Design review of a helical minibinder against the ribonuclease P protein component

The target is the protein component of ribonuclease P from Gammaproteobacteria, part of the enzyme that matures the 5′ end of transfer RNA. Its binding site spans a helical stretch, neighbouring strands and loops, and mixes exposed hydrophobic side chains with basic ones. The binder was a 73-residue minibinder that met this surface with two helices. All structures and binding outcomes described here came from computational prediction, and none was measured.

Target sequence: MERPVPGQGYGFPRSHRLASPVEFRFVFEDACRSSDSWLTVLARPNSLAHPRLGLALSRKQIRKAVDRNRIKRLVRESFRLRQAQLGTIDYVVMARTPATSVNSAVLLRALEKHWLILTRRCSGSSSP

Starting binder sequence: EEEEEENESWSELEDLRIMAEVVLEMAAEIARVAAEADDEEGREEIREVFEVLMEFAAELLRKILKALEEELQ

Predicted complex (target, then binder):
């Protein structure tokens, strides 16, 4: 009884990505923020039927492509697996330099905590 | 207490710096695309994106300056 949903497929489709300056600015202007030593995640409710994810990884601060690509893969996979629980919210994940030296399991647990905090904060702000 | 508050302020400044650096990387990519634009629709779209980038960069710079001013007082 399963059917494809427009804009939602397997992996991480283009419709679920934030890549343009307009999209990053949208989130940055009025975001809920969750931060730790490795990551900062910004979240802002959108008007779509699904979440979107953008990554802000500075090449100046995280100079090695292998380090940036590792972080991108971890974040995208976590987002992909959690899409049904992330709401109609745009997320921007920023990685700090220490994220390059922390093991993947710790980084994933930090991400899971940020998703939980932000989905609650942004979803709760839609009442009264 | 004071050390935690100062660390939080520097954390926000670092986040602003990261976003500003990403915006500059986008500007460099736009410049590369602009060198290849062949038609008026492409050039107009590039100009619109560049204007958004400049406005966003200005917002980030204002926030960075405000954060630095508060830290140096």
């Amino acid at each position: 009884m399963e059917r494809p949903v427009p804009g939602q497929g397997y992996g991480f489709p283009r419709s679920h990505r934030l890549a343009s300056p307009v999209e990053f600015r949208f989130v940055f202007e009025d975001a809920c923020r969750s931060s730790d030593s490795w990551l900062t995640v910004l979240a802002r409710p959108n008007s779509l039927a699904h979440p979107r994810l953008g990554l802000a990884l500075s090449r100046k601060q995280i100079r090695k492509a292998v380090d940036r690509n590792r972080i991108k893969r971890l974040v995208r996979e976590s987002f992909r697996l959690r899409q049904a629980q992330l709401g109609t919210i745009d997320y921007v994940v920023m990685a700090r330099t220490p994220a390059t030296s922390v093991n993947s399991a710790v980084l994933l647990r930090a991400l899971e905590k940020h998703w939980l905090i932000l989905t609650r904060r942004c979803s709760g702000s839609s009442s009264p | 207490e004071e050390e935690e508050e100062e660390n939080e302020s520097w954390s926000e400044l670092e986040d602003l710096r990261i976003m500003a650096e990403v915006v500059l990387e986008m500007a460099a990519e736009i410049a590369r695309v602009a060198a290849e634009a062949d038609d008026e629709e492409g050039r107009e779209e590039i100009r619109e994106v560049f204007e958004v980038l400049m406005e966003f960069a200005a917002e980030l710079l204002r926030k960075i300056l405000k954060a630095l001013e508060e830290e140096l007082q």

Each variant was built on the best design so far, called the incumbent, and compared with it. Target residues are labelled as such; all others, and all substitutions, belong to the binder.

1. The first variant was S11V+D15E+L53W+L60Q. On helix 1, S11 hydrogen-bonded to target R33 and R96, and D15 formed salt bridges with both. On helix 2, L53 lay against target P21 and L60 against target F28. Together, the substitutions were predicted to impair binding severely. No reliable bound arrangement emerged, so the damage could not be traced to any one change.

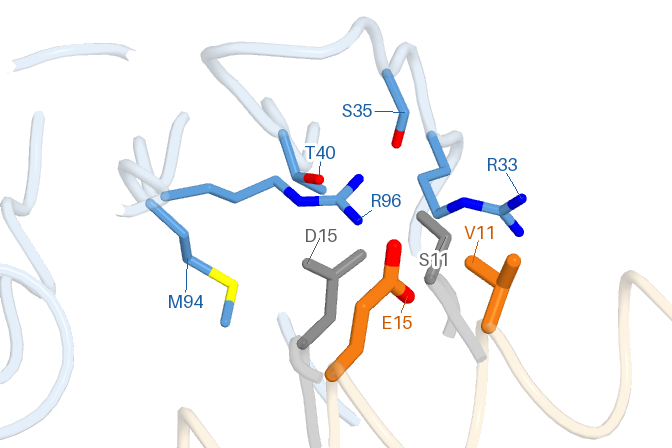
D15E and S11V near target R33, S35, T40, M94 and R96, with old side chains gray, new ones orange and target residues blue. Here and below, any dashes link polar atoms that lie close in one sampled model; only those that persist from model to model count as bonds in the text.

2. In D15M+L16N+E21K+V52Q, the replaced residues were the salt-bridging D15, L16 on target F28, E21 hydrogen-bonded to target S58 and Q61, and V52 on target P21 and V22. The variant was predicted to bind about as well as the incumbent and was not kept. The binder shifted: M15 rested against target F28, R33, T40, L42 and M94, W10 gained hydrogen bonds to target D36 and T40, and S11 lost its bonds to the arginines. The new contacts may have offset the lost polar ones.

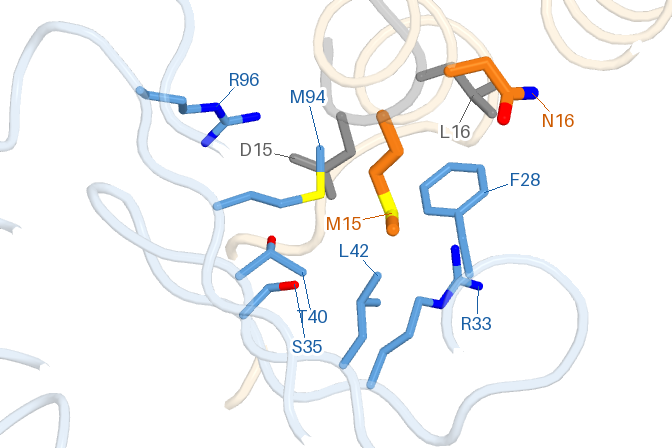
D15M and L16N with target F28, R33, T40, L42, M94 and R96.

3. D15S+R17S+I18Q+L53M altered D15 again, along with R17, which grazed target Q61, I18 on target M94, and L53 on target P21. Modelled association was strongly disfavored relative to the incumbent, and the binder could not be placed with confidence. Serine offers neither aspartate's charge nor methionine's greasy surface, a possible cause, although the other substitutions could also have been responsible.

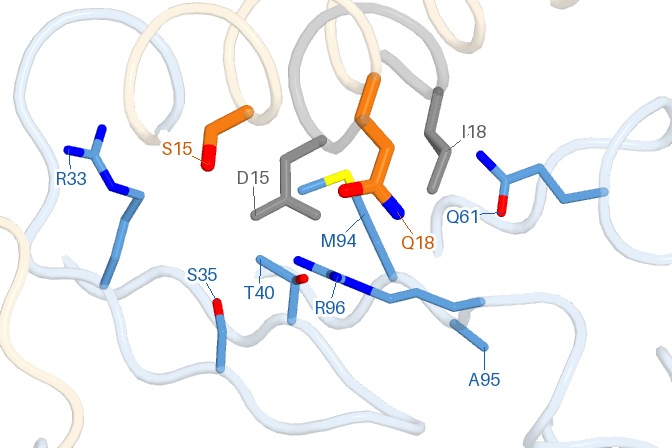
I18Q and D15S near target R33, T40, M94 and R96.

4. Next came E12L+E14L+E25D+V52T. E12 had only brushed target R33, E14 formed a salt bridge with target R96, E25 hydrogen-bonded to the backbone of target R59, and V52 touched target P21 and V22. The set improved predicted binding and became the incumbent. L12 and L14 lay against target R33 and R96 respectively, D25 and T52 kept their predecessors' contacts, and D15 gained a hydrogen bond to target S35. Leucine can cover an arginine's aliphatic stem, which may have helped, but no substitution could be credited alone.

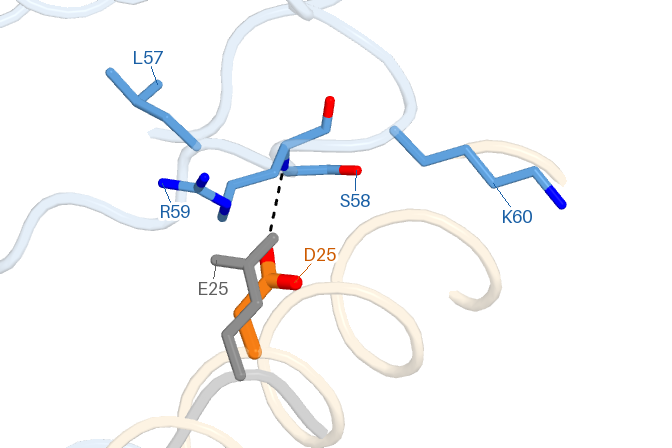
E25D beside target L57, S58, R59 and K60.

5. L14H+D15A+F56L replaced L14 on target R96, D15 in its network with target R33, S35, T40 and R96, and F56 on target F24, R25 and F28. This variant was a much weaker predicted binder than the incumbent. H14 hydrogen-bonded to target R96, but A15 made only glancing contacts, S11 lost its bonds to both arginines, and L56 did not reach target F24. Removing the polar network without substitute packing was a plausible cause.

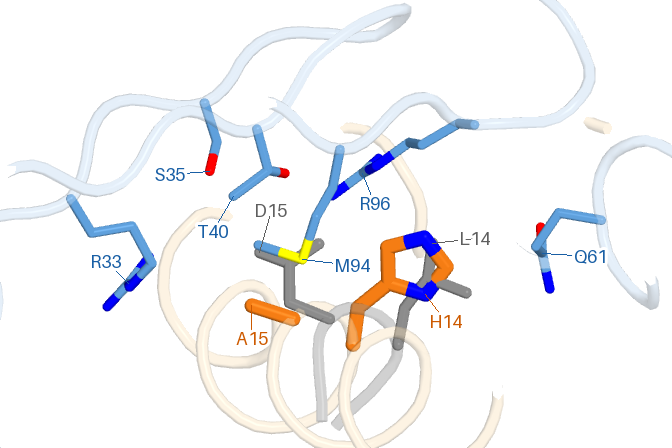
D15A and L14H with target R33, S35, T40, M94 and R96.

6. L12Q+L60V+K63S changed L12, which rested on target R33, and L60 and K63, both against target F28. Predicted association was on par with the incumbent, which stayed. Q12 made little contact, while V60 and S63 still reached target F28, now joined by E59. This edge of the interface apparently tolerated smaller side chains.

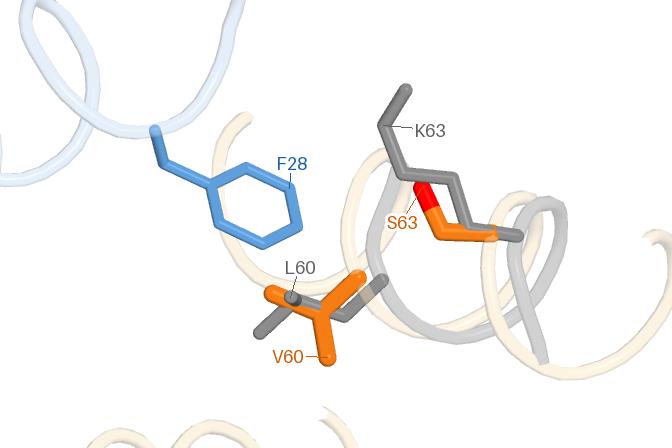
L60V and K63S beside target F28.

7. F56M exchanged the aromatic ring that sat against target F24, R25 and F28. When introduced alone, it improved predicted binding, and it was carried forward. M56 kept those partners and also reached target P21. Elsewhere, M19 gained target L42 but left target A56, and L16 left target F28. A long, flexible thioether side chain probably fitted this uneven surface better than a rigid ring.

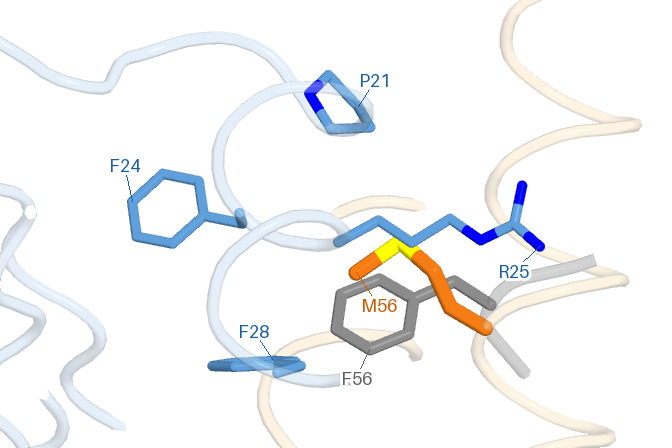
F56M with target P21, F24, R25 and F28.

8. V23R replaced a helix 1 valine that only skimmed target F28. The variant was predicted to be a far weaker binder than the incumbent. R23 found no stable partner, M56 lost target F24, and S11 lost its backbone hydrogen bond to target R96. A large cation beside the hydrophobic patch may have disturbed how the helices sat, despite the valine's minor direct role.

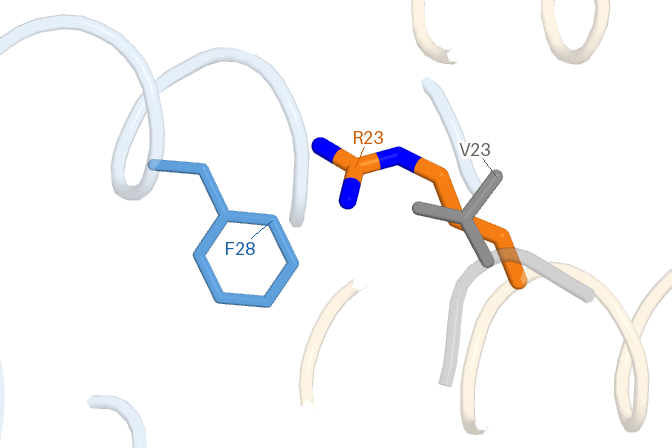
V23R near target F28.

9. D15E+V22W+E55D involved the D15 network, V22 against target A56 and S58, and the E55 salt bridge to target R25. Computed association was heavily disfavored relative to the incumbent. E15 retained only the bridge to target R33, D55 scarcely reached target R25, and E8 and S11 lost their bonds to the target. W22 touched target F24, F28, A56 and L57, but its bulk, or the altered reach of the acids, may have pushed the polar contacts out of register.

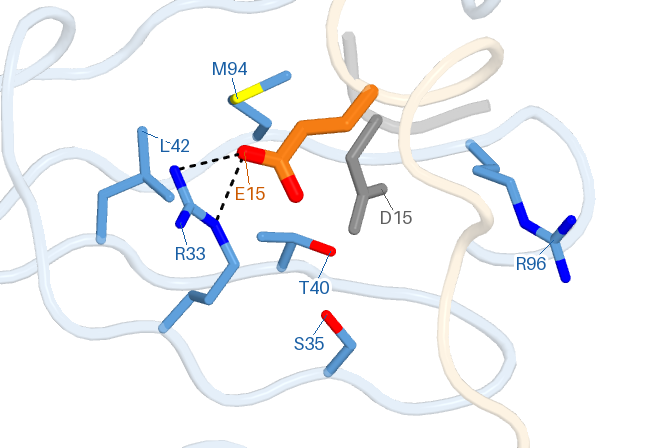
D15E with target R33, S35, T40, M94 and R96.

10. E21Q removed the charge from a residue that hydrogen-bonded to target S58 and Q61 and leaned on target K60. It had no appreciable effect on predicted binding and was not adopted. Q21 preserved both hydrogen bonds and the packing, suggesting that the charge was dispensable.

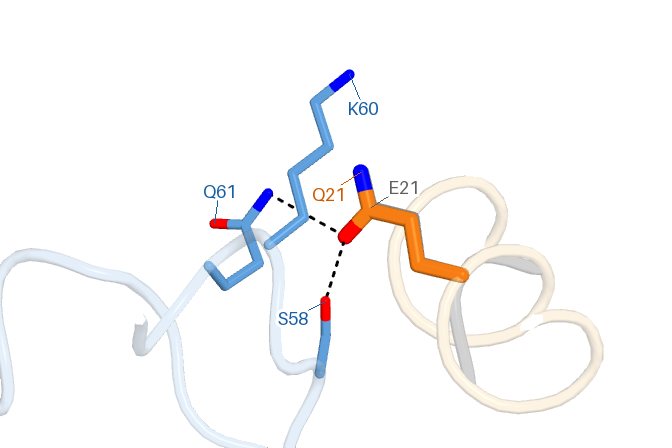
E21Q with target S58, K60 and Q61.

11. D15E+L53R+E55I+K63Q altered the D15 network, L53 on target P21, the E55 bridge to target R25, and K63, now hydrogen-bonded to the backbone of target F28 and E29. The variant was a far weaker binder in the prediction, with no dependable complex to inspect. Every variant containing D15E had fared badly, but always in company, so the extra methylene remained only a suspect.

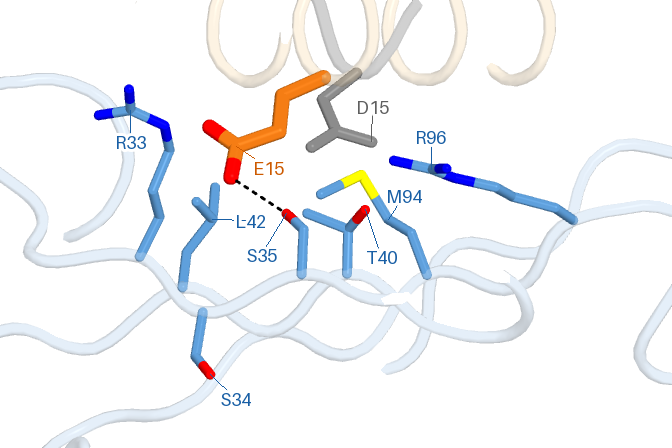
D15E near target R33, S35, T40 and R96.

12. In E8R+S11Q+L53R+E55L, the original E8 and E55 formed salt bridges with target R33 and R25 respectively, S11 bonded to target R96, and L53 covered target P21. Predicted association was far less favorable than for the incumbent. R8 and L55 had no persistent contacts, Q11 touched target R96 without hydrogen bonding, and R53 hardly met target P21. Trading acids for arginines probably suited this basic surface poorly.

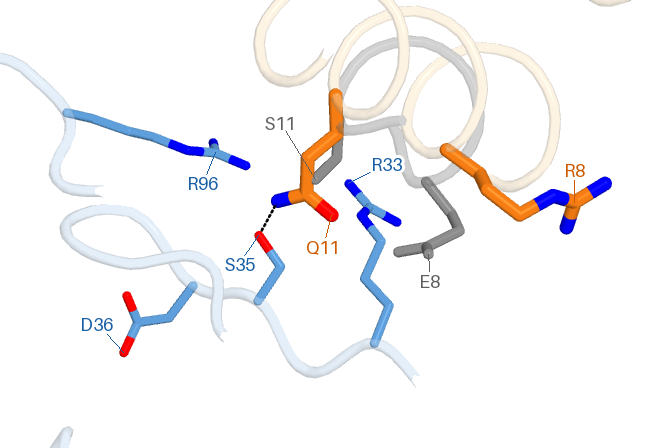
S11Q and E8R near target R33, S35, D36 and R96.

13. E59S removed an acid that bridged to target R25 but also lay close to the like-charged target E29. The substitution left predicted binding essentially unchanged and was not retained. S59 made no lasting contact. The lost attraction and the relieved repulsion may have cancelled, or both may have been small.

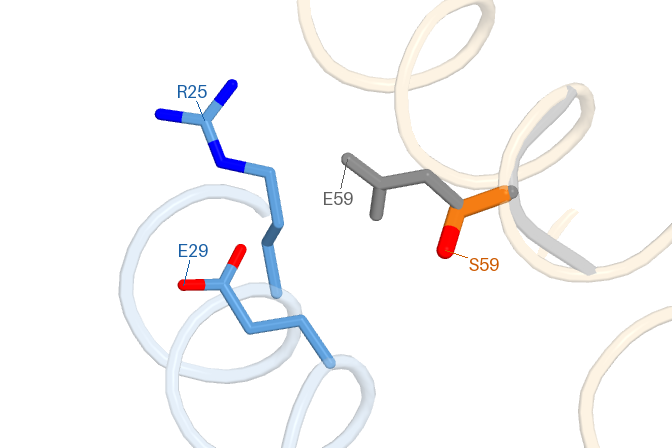
E59S near target R25 and E29.

14. L12Q, this time alone, replaced the leucine on target R33. The variant was no different from the incumbent in predicted binding, so L12 stayed. Q12 also lay along the arginine, suggesting that this position did not need a strictly hydrophobic side chain.

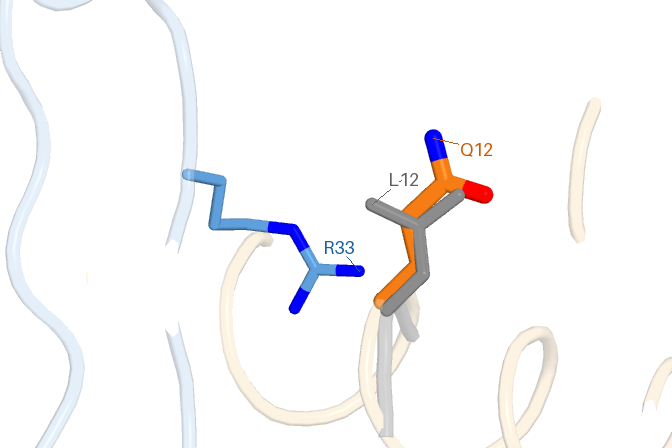
L12Q beside target R33.

15. V49N+K63R+L72A changed V49, by now only marginally in contact with target P21, K63, bonded to the backbone of target F28 and E29, and L72, which had no steady partner. Modelled association was favored over the incumbent, and all three were carried forward. N49 settled against target P21, R63 bonded to the target F28 backbone, and T52 gained target R25, while E59 lost its salt bridge. Helix 2 may have seated better, though these small shifts did not clearly explain the gain.

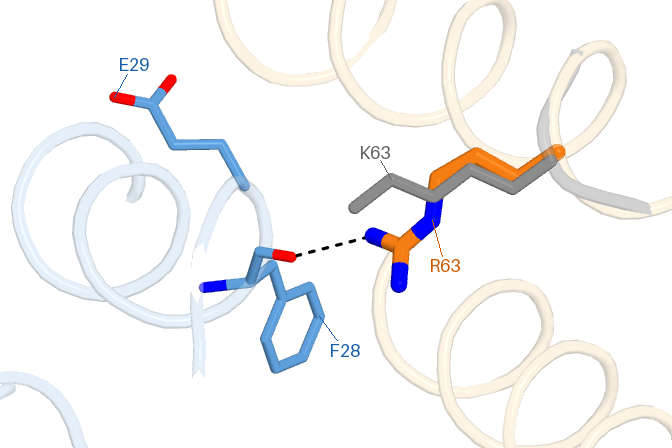
K63R with target F28 and E29.

16. M26F+E29D+E51K replaced M26, which touched target F24, and the binder's E29 and E51, neither in regular contact with the target. The combination had little effect on predicted binding and was set aside. F26 stayed on target F24, K51 found no partner, and both D29 and D25 formed salt bridges with target R59. Such ion pairs may repay little more than the cost of displacing water.

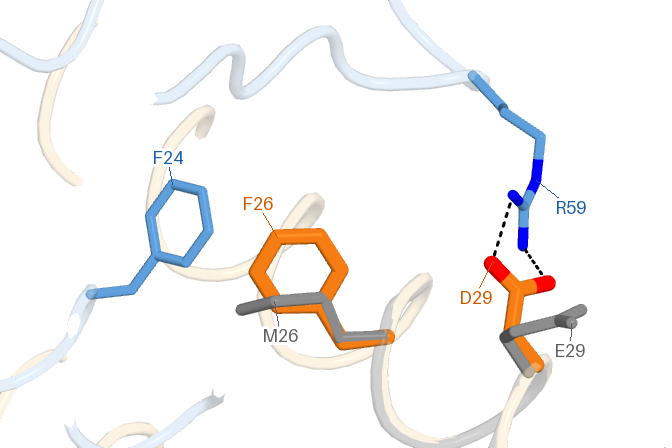
M26F and E29D with target F24 and R59.

17. L12I+M19L+E55D+R63M altered L12 on target R33, M19 on target F28, L42 and M94, the E55 bridge to target R25, and the R63 bond to the target F28 backbone. The variant was predicted to bind much more weakly than the incumbent. D55 kept the bridge, but I12 drew back, L19 missed target L42, M63 offered only packing, and M56 lost target F28. Poorer filling of the hydrophobic centre was one possible explanation.

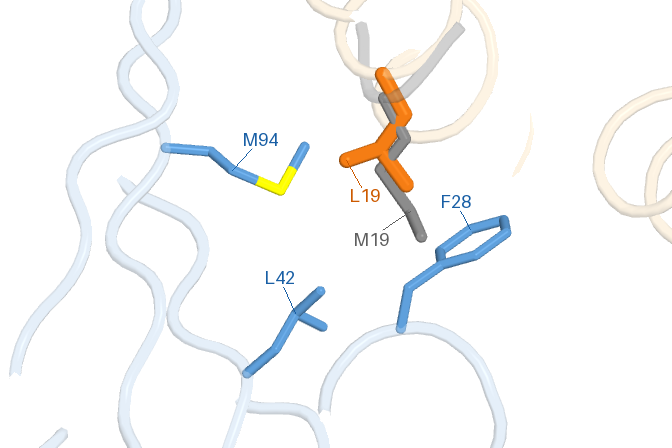
M19L with target F28, L42 and M94.

18. M19Y changed only the methionine lying against target F28, L42 and M94. Predicted association was strongly disfavored relative to the incumbent. Y19 kept those partners and added a hydrogen bond to the target F24 backbone, yet M56 again lost target F28. Like the branched leucine, the rigid ring may have fitted this space less well than methionine.

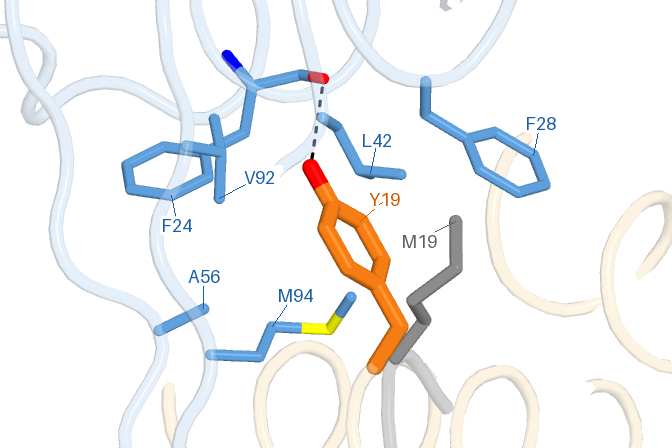
M19Y with target F24, F28, L42 and M94.

The best design overall was variant 15, carrying E12L+E14L+E25D+V49N+V52T+F56M+K63R+L72A. It was predicted to bind far better than the starting design, with a confidently modelled interface.

Final binder sequence: EEEEEENESWSLLLDLRIMAEVVLDMAAEIARVAAEADDEEGREEIRENFETLMEMAAELLRRILKALEEEAQ

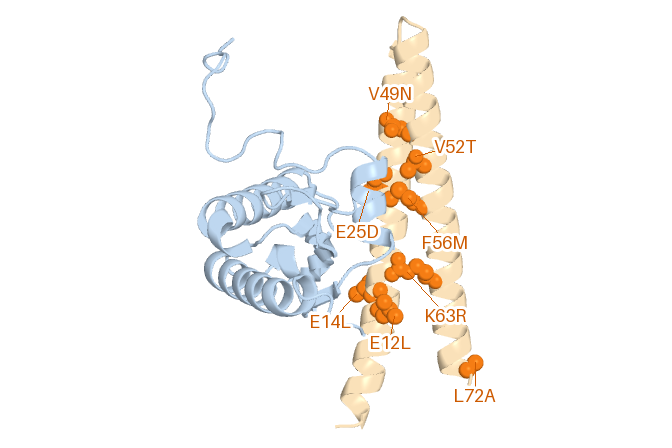
The final complex, with the target pale blue, the binder pale orange and side chains that differ from the start as orange spheres.

For this target, the predictions favored flexible hydrophobic side chains at the centre: M19 against target F28, L42 and M94, and M56 against target F24, R25 and F28. Single substitutions supported both, with methionine preferred to an aromatic ring. Beside them, the predictions favored D15, supported by E8 and S11, facing target R33 and R96. That evidence came from combined substitutions, and methionine at 15 was tolerated in a shifted arrangement.

The favored design also held L53 on target P21, E55 paired with target R25, and hydrogen-bonding side chains at 21 and 25 along the target loop from S58 to Q61. Positions 12, 21 and 59 accepted neutral polar residues, and extra salt bridges to target R59 brought no evident gain. The clearest changes to avoid were tyrosine at 19 and arginine at 23. Glutamate, serine or alanine at 15, tryptophan at 22, and replacements of L53 or E55 deserve caution too, as they appeared only in combinations predicted to bind far worse.